Biochemist: The target is an RNA-binding S4 domain-containing protein from Deinococci, possibly just one domain of it: MGKEVKSAPEVDRQAAEMAAQVGGGRVAFSGFLEPDAADALLAALRRRGVHAGASGGYAGAVRRVVYAAPDGVPEATPRLSALYAEGCADPQALQVAARAVAGEGAVGDATTHADGATVVLLAPVPQALLGTVRVGGAQSRLTEVPPGLAFGGSEKLQPAVVPSLRVDVLGARAFKVSRAYFAKGVEAGRVSVNGKPAGKSASAAEGDEVFAAGLGRFKVVKVEGETRRGNLRVTLQVERS

The starting minibinder is: SREAYFEAIKQALRNGDFDRASRALEKFEIDPRLSERENQLGDTMYDYFLENADDLSADEILAYVERKIRAFLQ

The two are predicted to dock like this:
């Protein structure tokens, strides 16, 4: 992993370039960086008084994109995607295959699952990675990540417009499942709000955390307000299990 | 039946009646007598409706709904 090692002067130069973009009113992004490089760039940006963060697409991600934003932009995270390779048992081989097409800086972590592997990438995903790709010595079909497949804690903030704060409404939005499917989970006792089993008509308020066995958890971070037609704008923080 | 929901949703949008459209879409998405595939179509259309009701006309939303129903029936 020595290819992307940056000297202290090189890190400071990159921080200056990103700070200039922020000074011009734009959000600035690095590519995916190893932990030491990301930490160094964050420190350099913060020494310059720039609001900065890092994201690899989920909690505990090793490779992260550093982002810097003007004041008043609290969540300017990079656009990230993930691909699923069914039958793949070698996440490093998947990472290598993705890097060969998208470039070193465009590829984040890869994670093994029971029936395949996922890899995180900068969006948009190159067309050459959609479909059948050689991963290691084998052909693998790469698809979007299946609904409900859990990989690492996801810390994505997810805006939604909803008709109410019912748990079945919010859960459908959070986990990308039908409202009817989530409601069956509520009735089956698989859903809790702040650790207490959810009733059939349960709602979640701002600050509440909802856990759904087999899907993950989400928090109602903010109820932003109403639309003109009386629906609710909310922000959810979703962690898929 | 799903056909009754389709007509109720389309008619409400033709009339510019956003309240009726919202209620019909919500009933369609959660109706336990419908298949999961039908409920997912309902979720897709209602999410689009909710996201766009402030900014799009009823006719523009109707066009989307008709396209989704046509694709579903193929």
């Amino acid at each position: 992993m020595g290819k992307e090692v940056k000297s202290a002067p090189e890190v400071d130069r990159q921080a200056a370039e990103m700070a200039a973009q922020v000074g011009g009113g734009r959000v600035a992004f690095s590519g995916f960086l190893e932990p030491d490089a990301a930490d160094a760039l964050l420190a350099a940006l913060r020494r310059r008084g720039v609001h900065a963060g890092a994201s690899g697409g989920y909690a505990g991600a090793v490779r992260r994109v550093v982002y810097a934003a003007p004041d008043g932009v609290p969540e300017a995270t990079p656009r990230l995607s993930a691909l699923y390779a069914e039958g793949c048992a070698d996440p490093q081989a998947l990472q290598v295959a993705a890097r060969a097409v998208a470039g070193e800086g465009a590829v984040g972590d890869a994670t093994t699952h029971a029936d395949g592997a996922t890899v995180v990438l900068l969006a948009p995903v190159p067309q050459a990675l959609l479909g059948t790709v050689r991963v290691g010595g084998a052909q693998s079909r790469l698809t979007e990540v299946p609904p409900g497949l859990a990989f690492g804690g996801s810390e994505k903030l997810q805006p939604a417009v909803v008709p109410s704060l019912r748990v079945d409404v919010l859960g459908a939005r959070a986990f990308k499942v039908s409202r009817a499917y989530f409601a069956k989970g509520v009735e089956a006792g698989r859903v809790s709000v702040n650790g207490k089993p959810a009733g059939k008509s349960a709602s979640a308020a701002e600050g509440d955390e909802v856990f759904a066995a087999g899907l993950g958890r989400f928090k109602v971070v903010k109820v932003e307000g109403e639309t003109r037609r009386g629906n609710l704008r909310v922000t959810l923080q979703v962690e898929r299990s | 039946s799903r056909e009754a929901y389709f007509e109720a949703i389309k008619q409400a949008l033709r009339n510019g009646d956003f309240d009726r459209a919202s209620r019909a879409l919500e009933k369609f998405e959660i109706d336990p007598r419908l298949s999961e595939r039908e409920n997912q179509l309902g979720d897709t259309m209602y999410d689009y409706f909710l996201e766009n009701a402030d900014d799009l006309s009823a006719d523009e939303i109707l066009a989307y709904v008709e396209r989704k129903i046509r694709a579903f029936l193929q």

Where do they meet?

Structural biologist: Every structure and outcome here is predicted, and none is measured. The binder's second and third helices cover target residues Ser178, Arg179 and Ala180. The third continues past Arg173, Val161 and Pro163, and the following loop meets Arg228, Arg229 and Arg233. Residues we number from 160 upward are the target's; the rest are the binder's.

Biochemist: Binder Asn39 rests against target Ala180. So if I change Asn39 to His, does predicted binding go down?

Structural biologist: No, it goes up, and His39 is kept. It also touches Ala180; perhaps its ring covers that methyl group better.

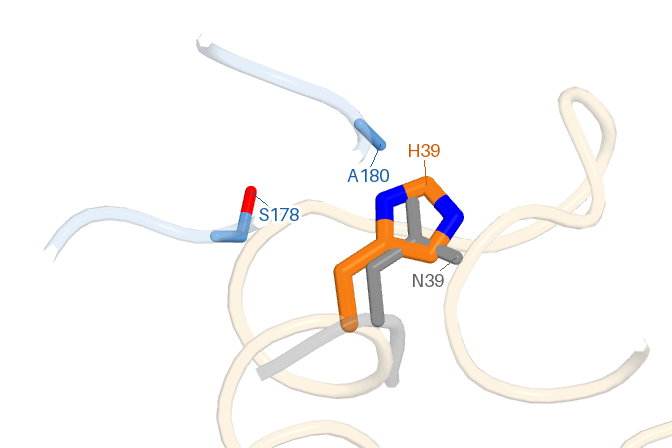
Asn39 to His, with the old side chain gray, the new one orange, and target Ser178 and Ala180 blue. Here and below, any dashes link polar atoms that lie close in one sampled model; the discussion ignores those that don't recur across predictions.

Biochemist: Glu29 forms a salt bridge with Arg179, and Ala53's backbone hydrogen-bonds to Arg229. Would Glu29 to Gln with Ala53 to Leu be preferred over the best design so far?

Structural biologist: No, it is predicted to bind worse. Gln29 still hydrogen-bonds to Arg179 but cannot pair charges, and Leu53 touches Arg229 without the backbone bond. Either loss could matter.

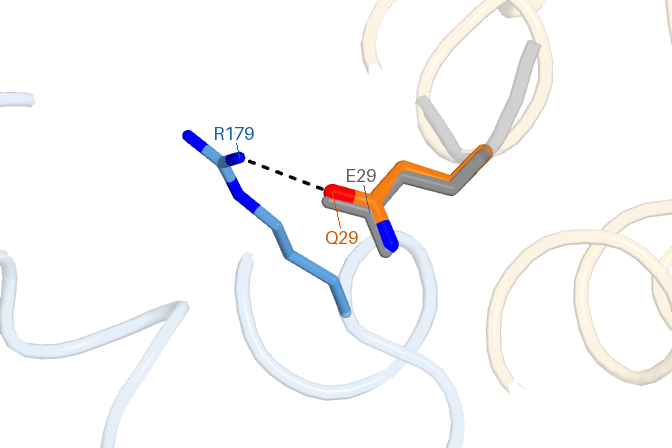
Glu29 to Gln beside target Arg179.

Biochemist: Ile30, in the second helix, leans on Arg179. Does Ile30 to Met reduce predicted binding?

Structural biologist: No, it increases it, so Met30 stays. The longer, flexible side chain reaches both Arg179 and Ala180, which probably improves packing.

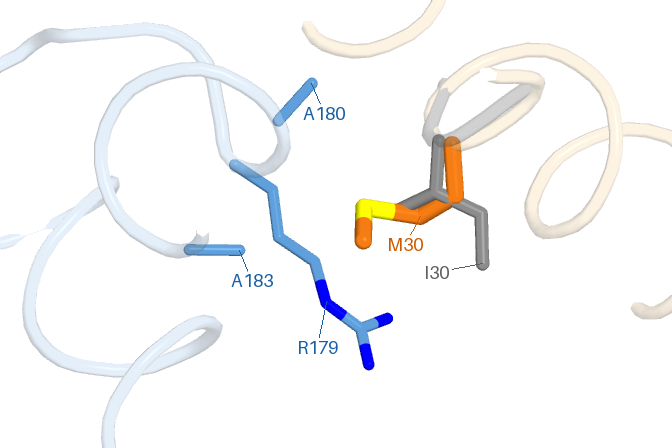
Ile30 to Met with target Arg179, Ala180 and Ala183.

Biochemist: Asp47, in the third helix, pairs with Arg173. Does Asp47 to Thr give better predicted affinity?

Structural biologist: No, about equal, and it isn't adopted. Thr47 only grazes Arg173, so that salt bridge appears dispensable.

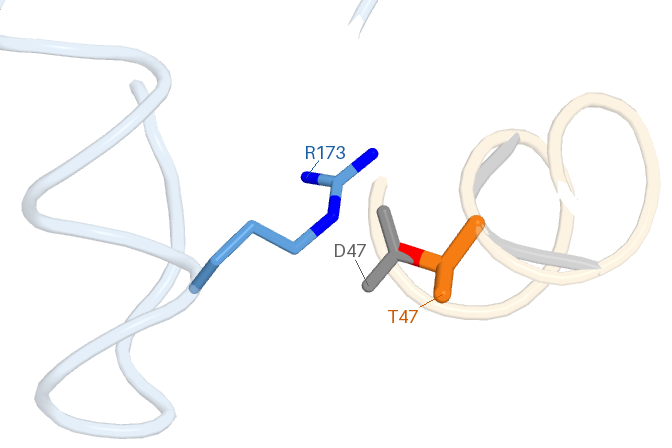
Asp47 to Thr near target Arg173, with the old binder overlaid on the new pose.

Biochemist: Phe18 touches Arg229, Glu36 hydrogen-bonds to Ser178, and Asp54 engages Arg228 and Arg233. If I introduce Phe18 to Thr, Glu36 to Asp and Asp54 to Val, does predicted binding go down?

Structural biologist: Yes, sharply, and no reliable pose emerges. Valine cannot replace aspartate's salt bridge to Arg233, but any of these substitutions could be responsible.

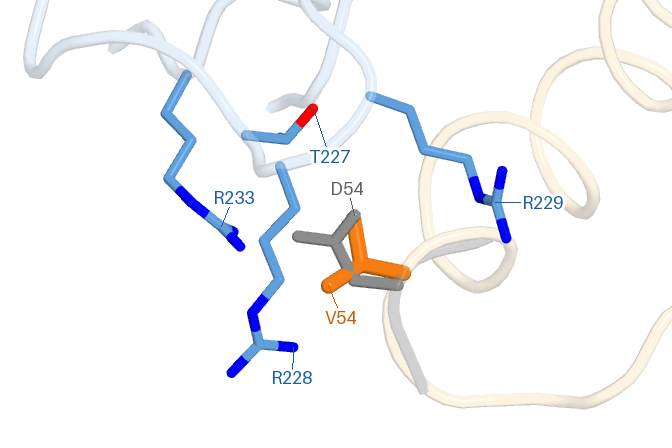
Asp54 to Val, placed on the earlier pose beside target Arg228 and Arg233.

Biochemist: Asp43 sits against Ser178 and hydrogen-bonds to Arg179's backbone. Would Asp43 to Trp, with Phe18 to Trp and Glu36 to Asp, be preferred?

Structural biologist: No, the best design so far is predicted to bind better. Trp18 still touches Arg229, but Asp36 loses Ser178. Trp43 bonds to the backbones of Ala172 and Val177 instead, and Glu29's salt bridge disappears. The new contacts apparently don't compensate.

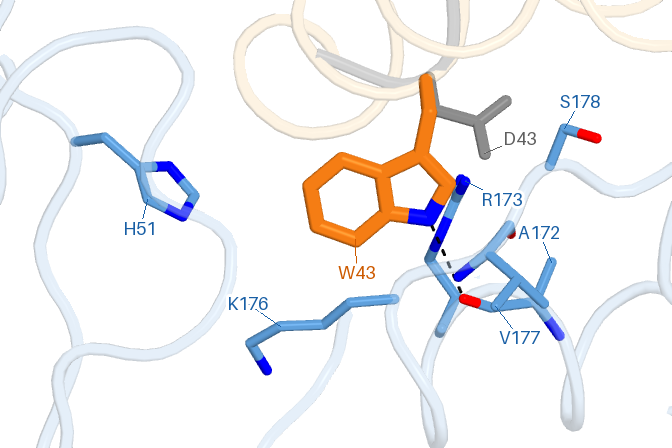
Asp43 to Trp near target Ala172 and Val177, with the old binder overlaid on the new pose.

Biochemist: Staying around Ser178, does Glu36 to Lys with Asp43 to Leu reduce predicted binding?

Structural biologist: Yes, greatly. Lys36 finds no lasting partner, and Leu43 touches Arg173 and Lys176 but cannot hydrogen-bond through its side chain. Lost bonds and added positive charge near a basic surface may both contribute.

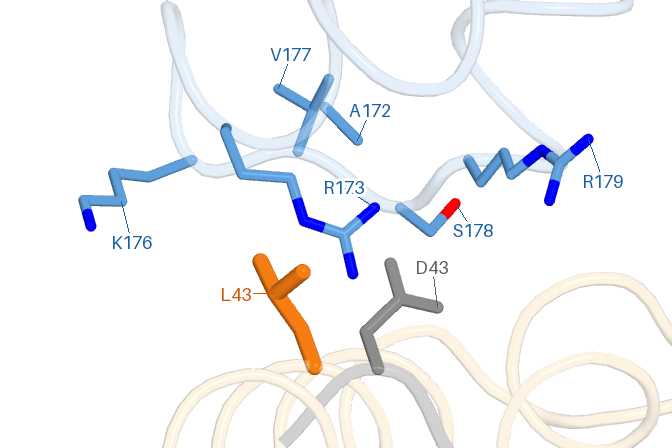
Asp43 to Leu among target Arg173, Lys176 and Arg179.

Biochemist: Lys10, in the first helix, has no stable target contact. Does Lys10 to Arg with Asp43 to Thr give better predicted affinity?

Structural biologist: Yes, and both carry forward. Arg10 remains unengaged. Thr43 preserves the Ser178 contact and the bond to Arg179's backbone, while Gln40 gains one to Ser178's backbone. A hydroxyl seems sufficient at 43, though neither substitution is tested alone.

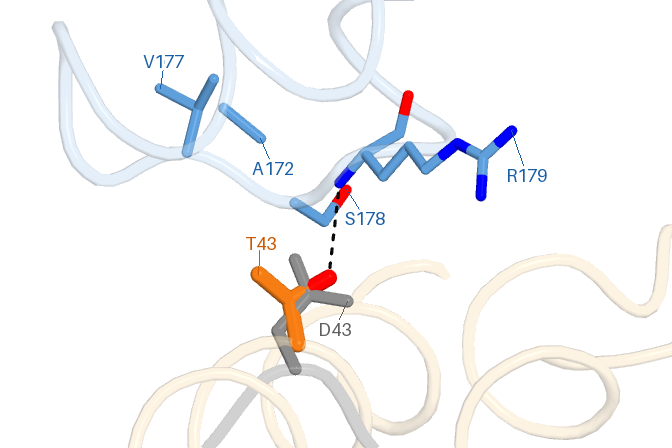
Asp43 to Thr beside target Ser178 and Arg179.

Biochemist: Met30 covers Arg179 and Ala180. If I change Met30 to Ala, does predicted binding go down?

Structural biologist: Yes, it drops steeply. Alanine keeps neither contact, suggesting that this position needs nonpolar reach.

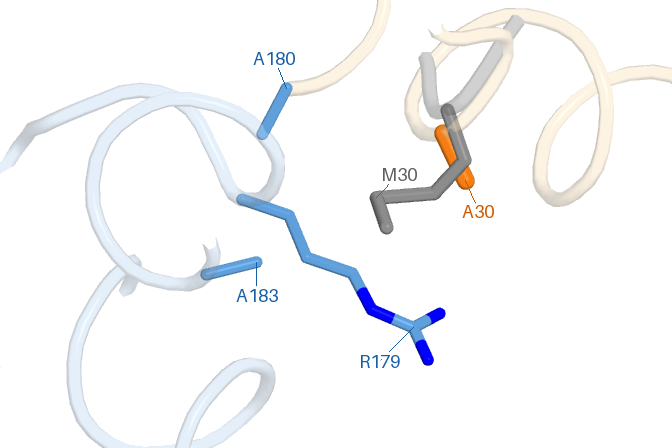
Met30 to Ala with target Arg179 and Ala180.

Biochemist: Loop residue Arg33 has no regular target partner, Gln40 bonds to Ser178's backbone, and Asp47 pairs with Arg173. Would Arg33 to Ala, Gln40 to Met and Asp47 to Thr be preferred?

Structural biologist: Yes, that design is predicted to bind better, and all three are kept. Met40 lies against Val177 and Ser178, and Thr47 against Arg173. Since Thr47 alone was neutral earlier, methionine's packing is a plausible cause, but Ala33 could contribute.

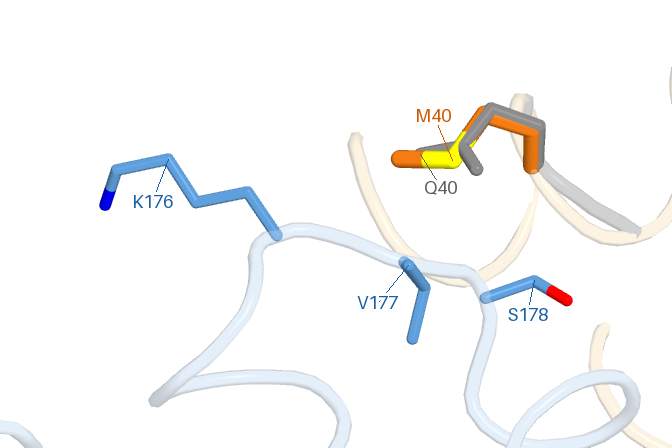
Gln40 to Met beside target Val177 and Ser178.

Biochemist: Glu29 still pairs with Arg179. Does Glu29 to Arg reduce predicted binding?

Structural biologist: Yes, severely, leaving the binder's placement uncertain. Reversing the charge probably turns attraction to Arg179 into repulsion.

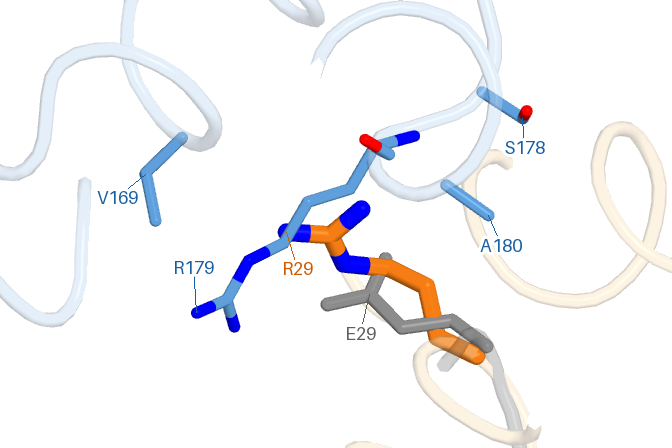
Glu29 to Arg, placed on the earlier pose beside target Arg179.

Biochemist: Asp54 hydrogen-bonds to Arg228 and pairs with Arg233. Does Asp54 to Glu give better predicted affinity?

Structural biologist: No, about equal, so Asp54 stays. Glu54 pairs with Arg228 instead and bonds to Thr227 and the target loop's backbone, apparently an even trade.

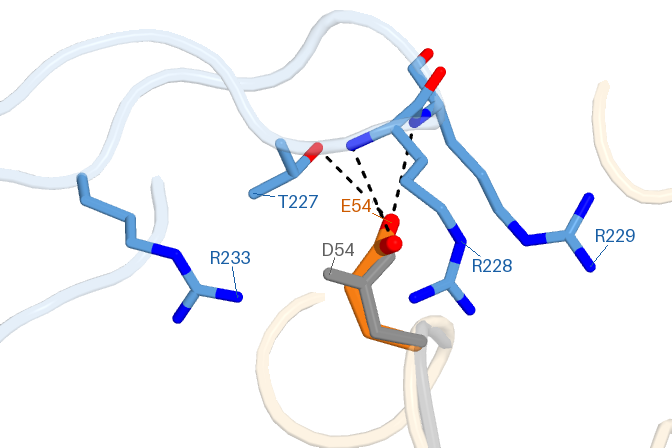
Asp54 to Glu near target Thr227, Arg228 and Arg233, with the old binder overlaid on the new pose.

Biochemist: Leu50, late in the third helix, rests on Pro163. If I change Leu50 to Asp, does predicted binding go down?

Structural biologist: Yes, it drops. Asp50 gains a salt bridge to Arg173 and a hydrogen bond to Asn231, but leaves Pro163, and Asp54 loses Arg233. Those polar gains may not repay the lost packing and the cost of stripping water from a carboxylate.

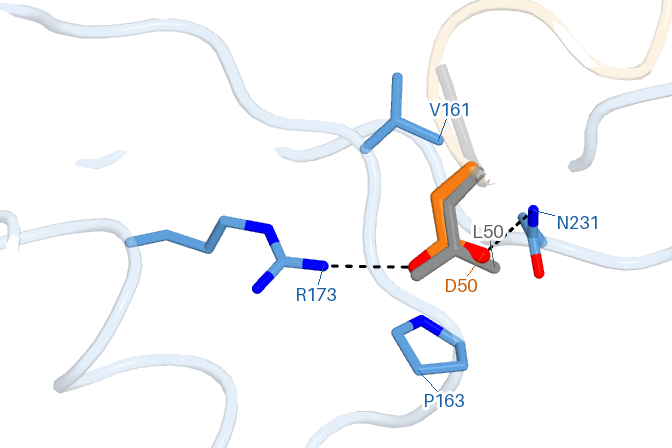
Leu50 to Asp near target Pro163, Arg173 and Asn231, with the old binder overlaid on the new pose.

Biochemist: Glu29 holds Arg179's side chain and Thr43 its backbone. Would Glu29 to Asp with Thr43 to Lys be preferred?

Structural biologist: No, the best design so far is predicted to bind far better. Asp29 merely brushes Ala180, and Lys43 lies against Lys176 and Val177. Both let go of Arg179, which likely explains the decline.

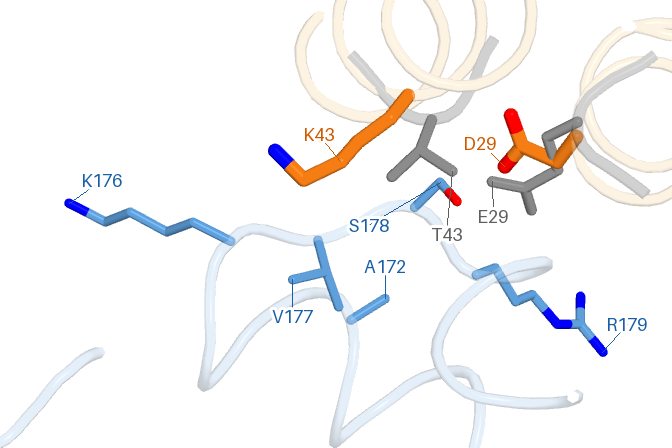
Thr43 to Lys and Glu29 to Asp with target Lys176, Val177 and Arg179.

Biochemist: Glu36 and Thr43 both contact Ser178. Does Glu36 to Ser with Thr43 to Val reduce predicted binding?

Structural biologist: Yes, greatly. Ser36 loses contact, Val43 touches Ser178 without bonding to Arg179, the pose shifts, and Glu29's salt bridge goes. Valine resembles threonine without the hydroxyl, which hints that this group matters, although Ser36 may share the blame.

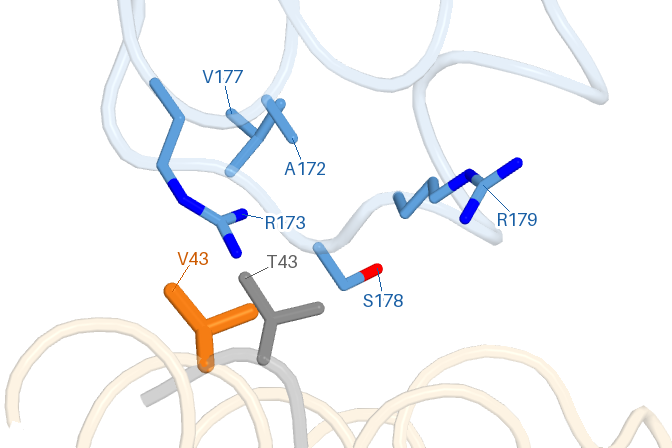
Thr43 to Val beside target Ser178 and Arg179.

Biochemist: Glu51 touches Val161, and Glu29 pairs with Arg179. Does Glu51 to Asp with Glu29 to Arg give better predicted affinity?

Structural biologist: No, far poorer, with no dependable pose. Arg29 alone does the same, so this says little about Asp51.

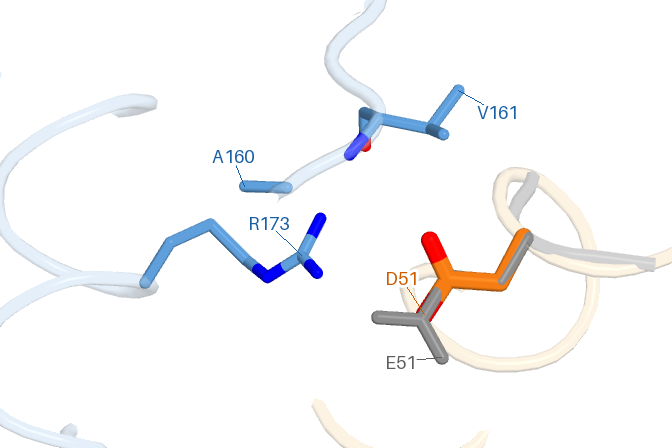
Glu51 to Asp, placed on the earlier pose beside target Val161.

Biochemist: Tyr46 skims Pro163, and Leu50 sits against it. If I introduce Tyr46 to Lys and Leu50 to Phe, does predicted binding go down?

Structural biologist: Yes, sharply. Phe50 keeps Pro163 and adds Asn231, while Lys46 comes close to Arg179. Repulsion is a likely cause, though I can't exclude phenylalanine's bulk.

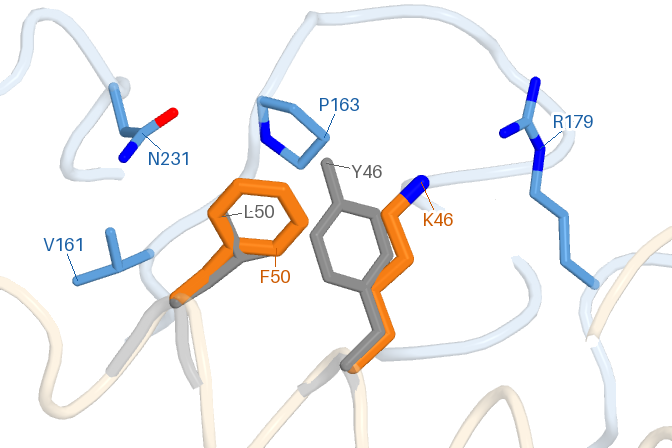
Leu50 to Phe and Tyr46 to Lys with target Pro163, Arg179 and Asn231.

Biochemist: Take the residues facing Arg179 and Pro163 together. Would Glu29 to Tyr, Thr43 to Phe and Leu50 to Ile be preferred?

Structural biologist: No, predicted binding is far weaker, and the pose is too uncertain to read. Removing Arg179's charged and hydrogen-bonding partners could explain it, but the effects can't be separated.

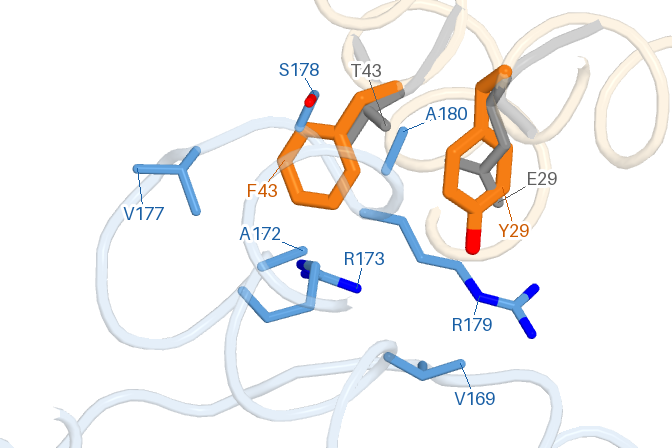
Thr43 to Phe and Glu29 to Tyr, placed on the earlier pose near target Ser178 and Arg179.

Biochemist: Which design is best overall?

Structural biologist: The one carrying Arg10, Met30, Ala33, His39, Met40, Thr43 and Thr47. It is predicted to bind far better than the start, with a confidently modelled interface: SREAYFEAIRQALRNGDFDRASRALEKFEMDPALSEREHMLGTTMYTYFLENADDLSADEILAYVERKIRAFLQ

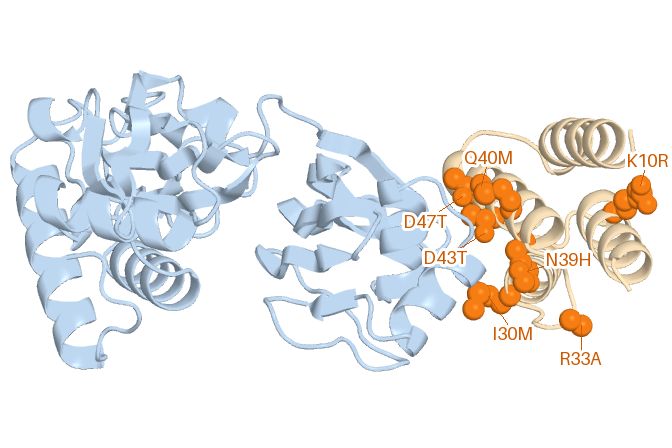
The final complex, with the target pale blue, the binder pale orange and the substituted side chains as orange spheres.

Biochemist: So what does this target want from a binder?

Structural biologist: The predictions favor a close grip around target Ser178, Arg179 and Ala180: glutamate at binder position 29 for the salt bridge, a long nonpolar side chain at 30, and histidine at 39. Combined substitutions also point, less firmly, to glutamate at 36, methionine at 40 and a small hydrogen-bonding residue at 43. Farther along, the predictions favor leucine at 50 against Pro163, accept either acid at 54, and need no charge at 47.

They argue against positive charge near Arg179, trimming position 30, charging position 50 and, tentatively, bulky or purely nonpolar residues at 43. Even on this arginine-rich surface, an added acid can be a poor trade for nonpolar packing.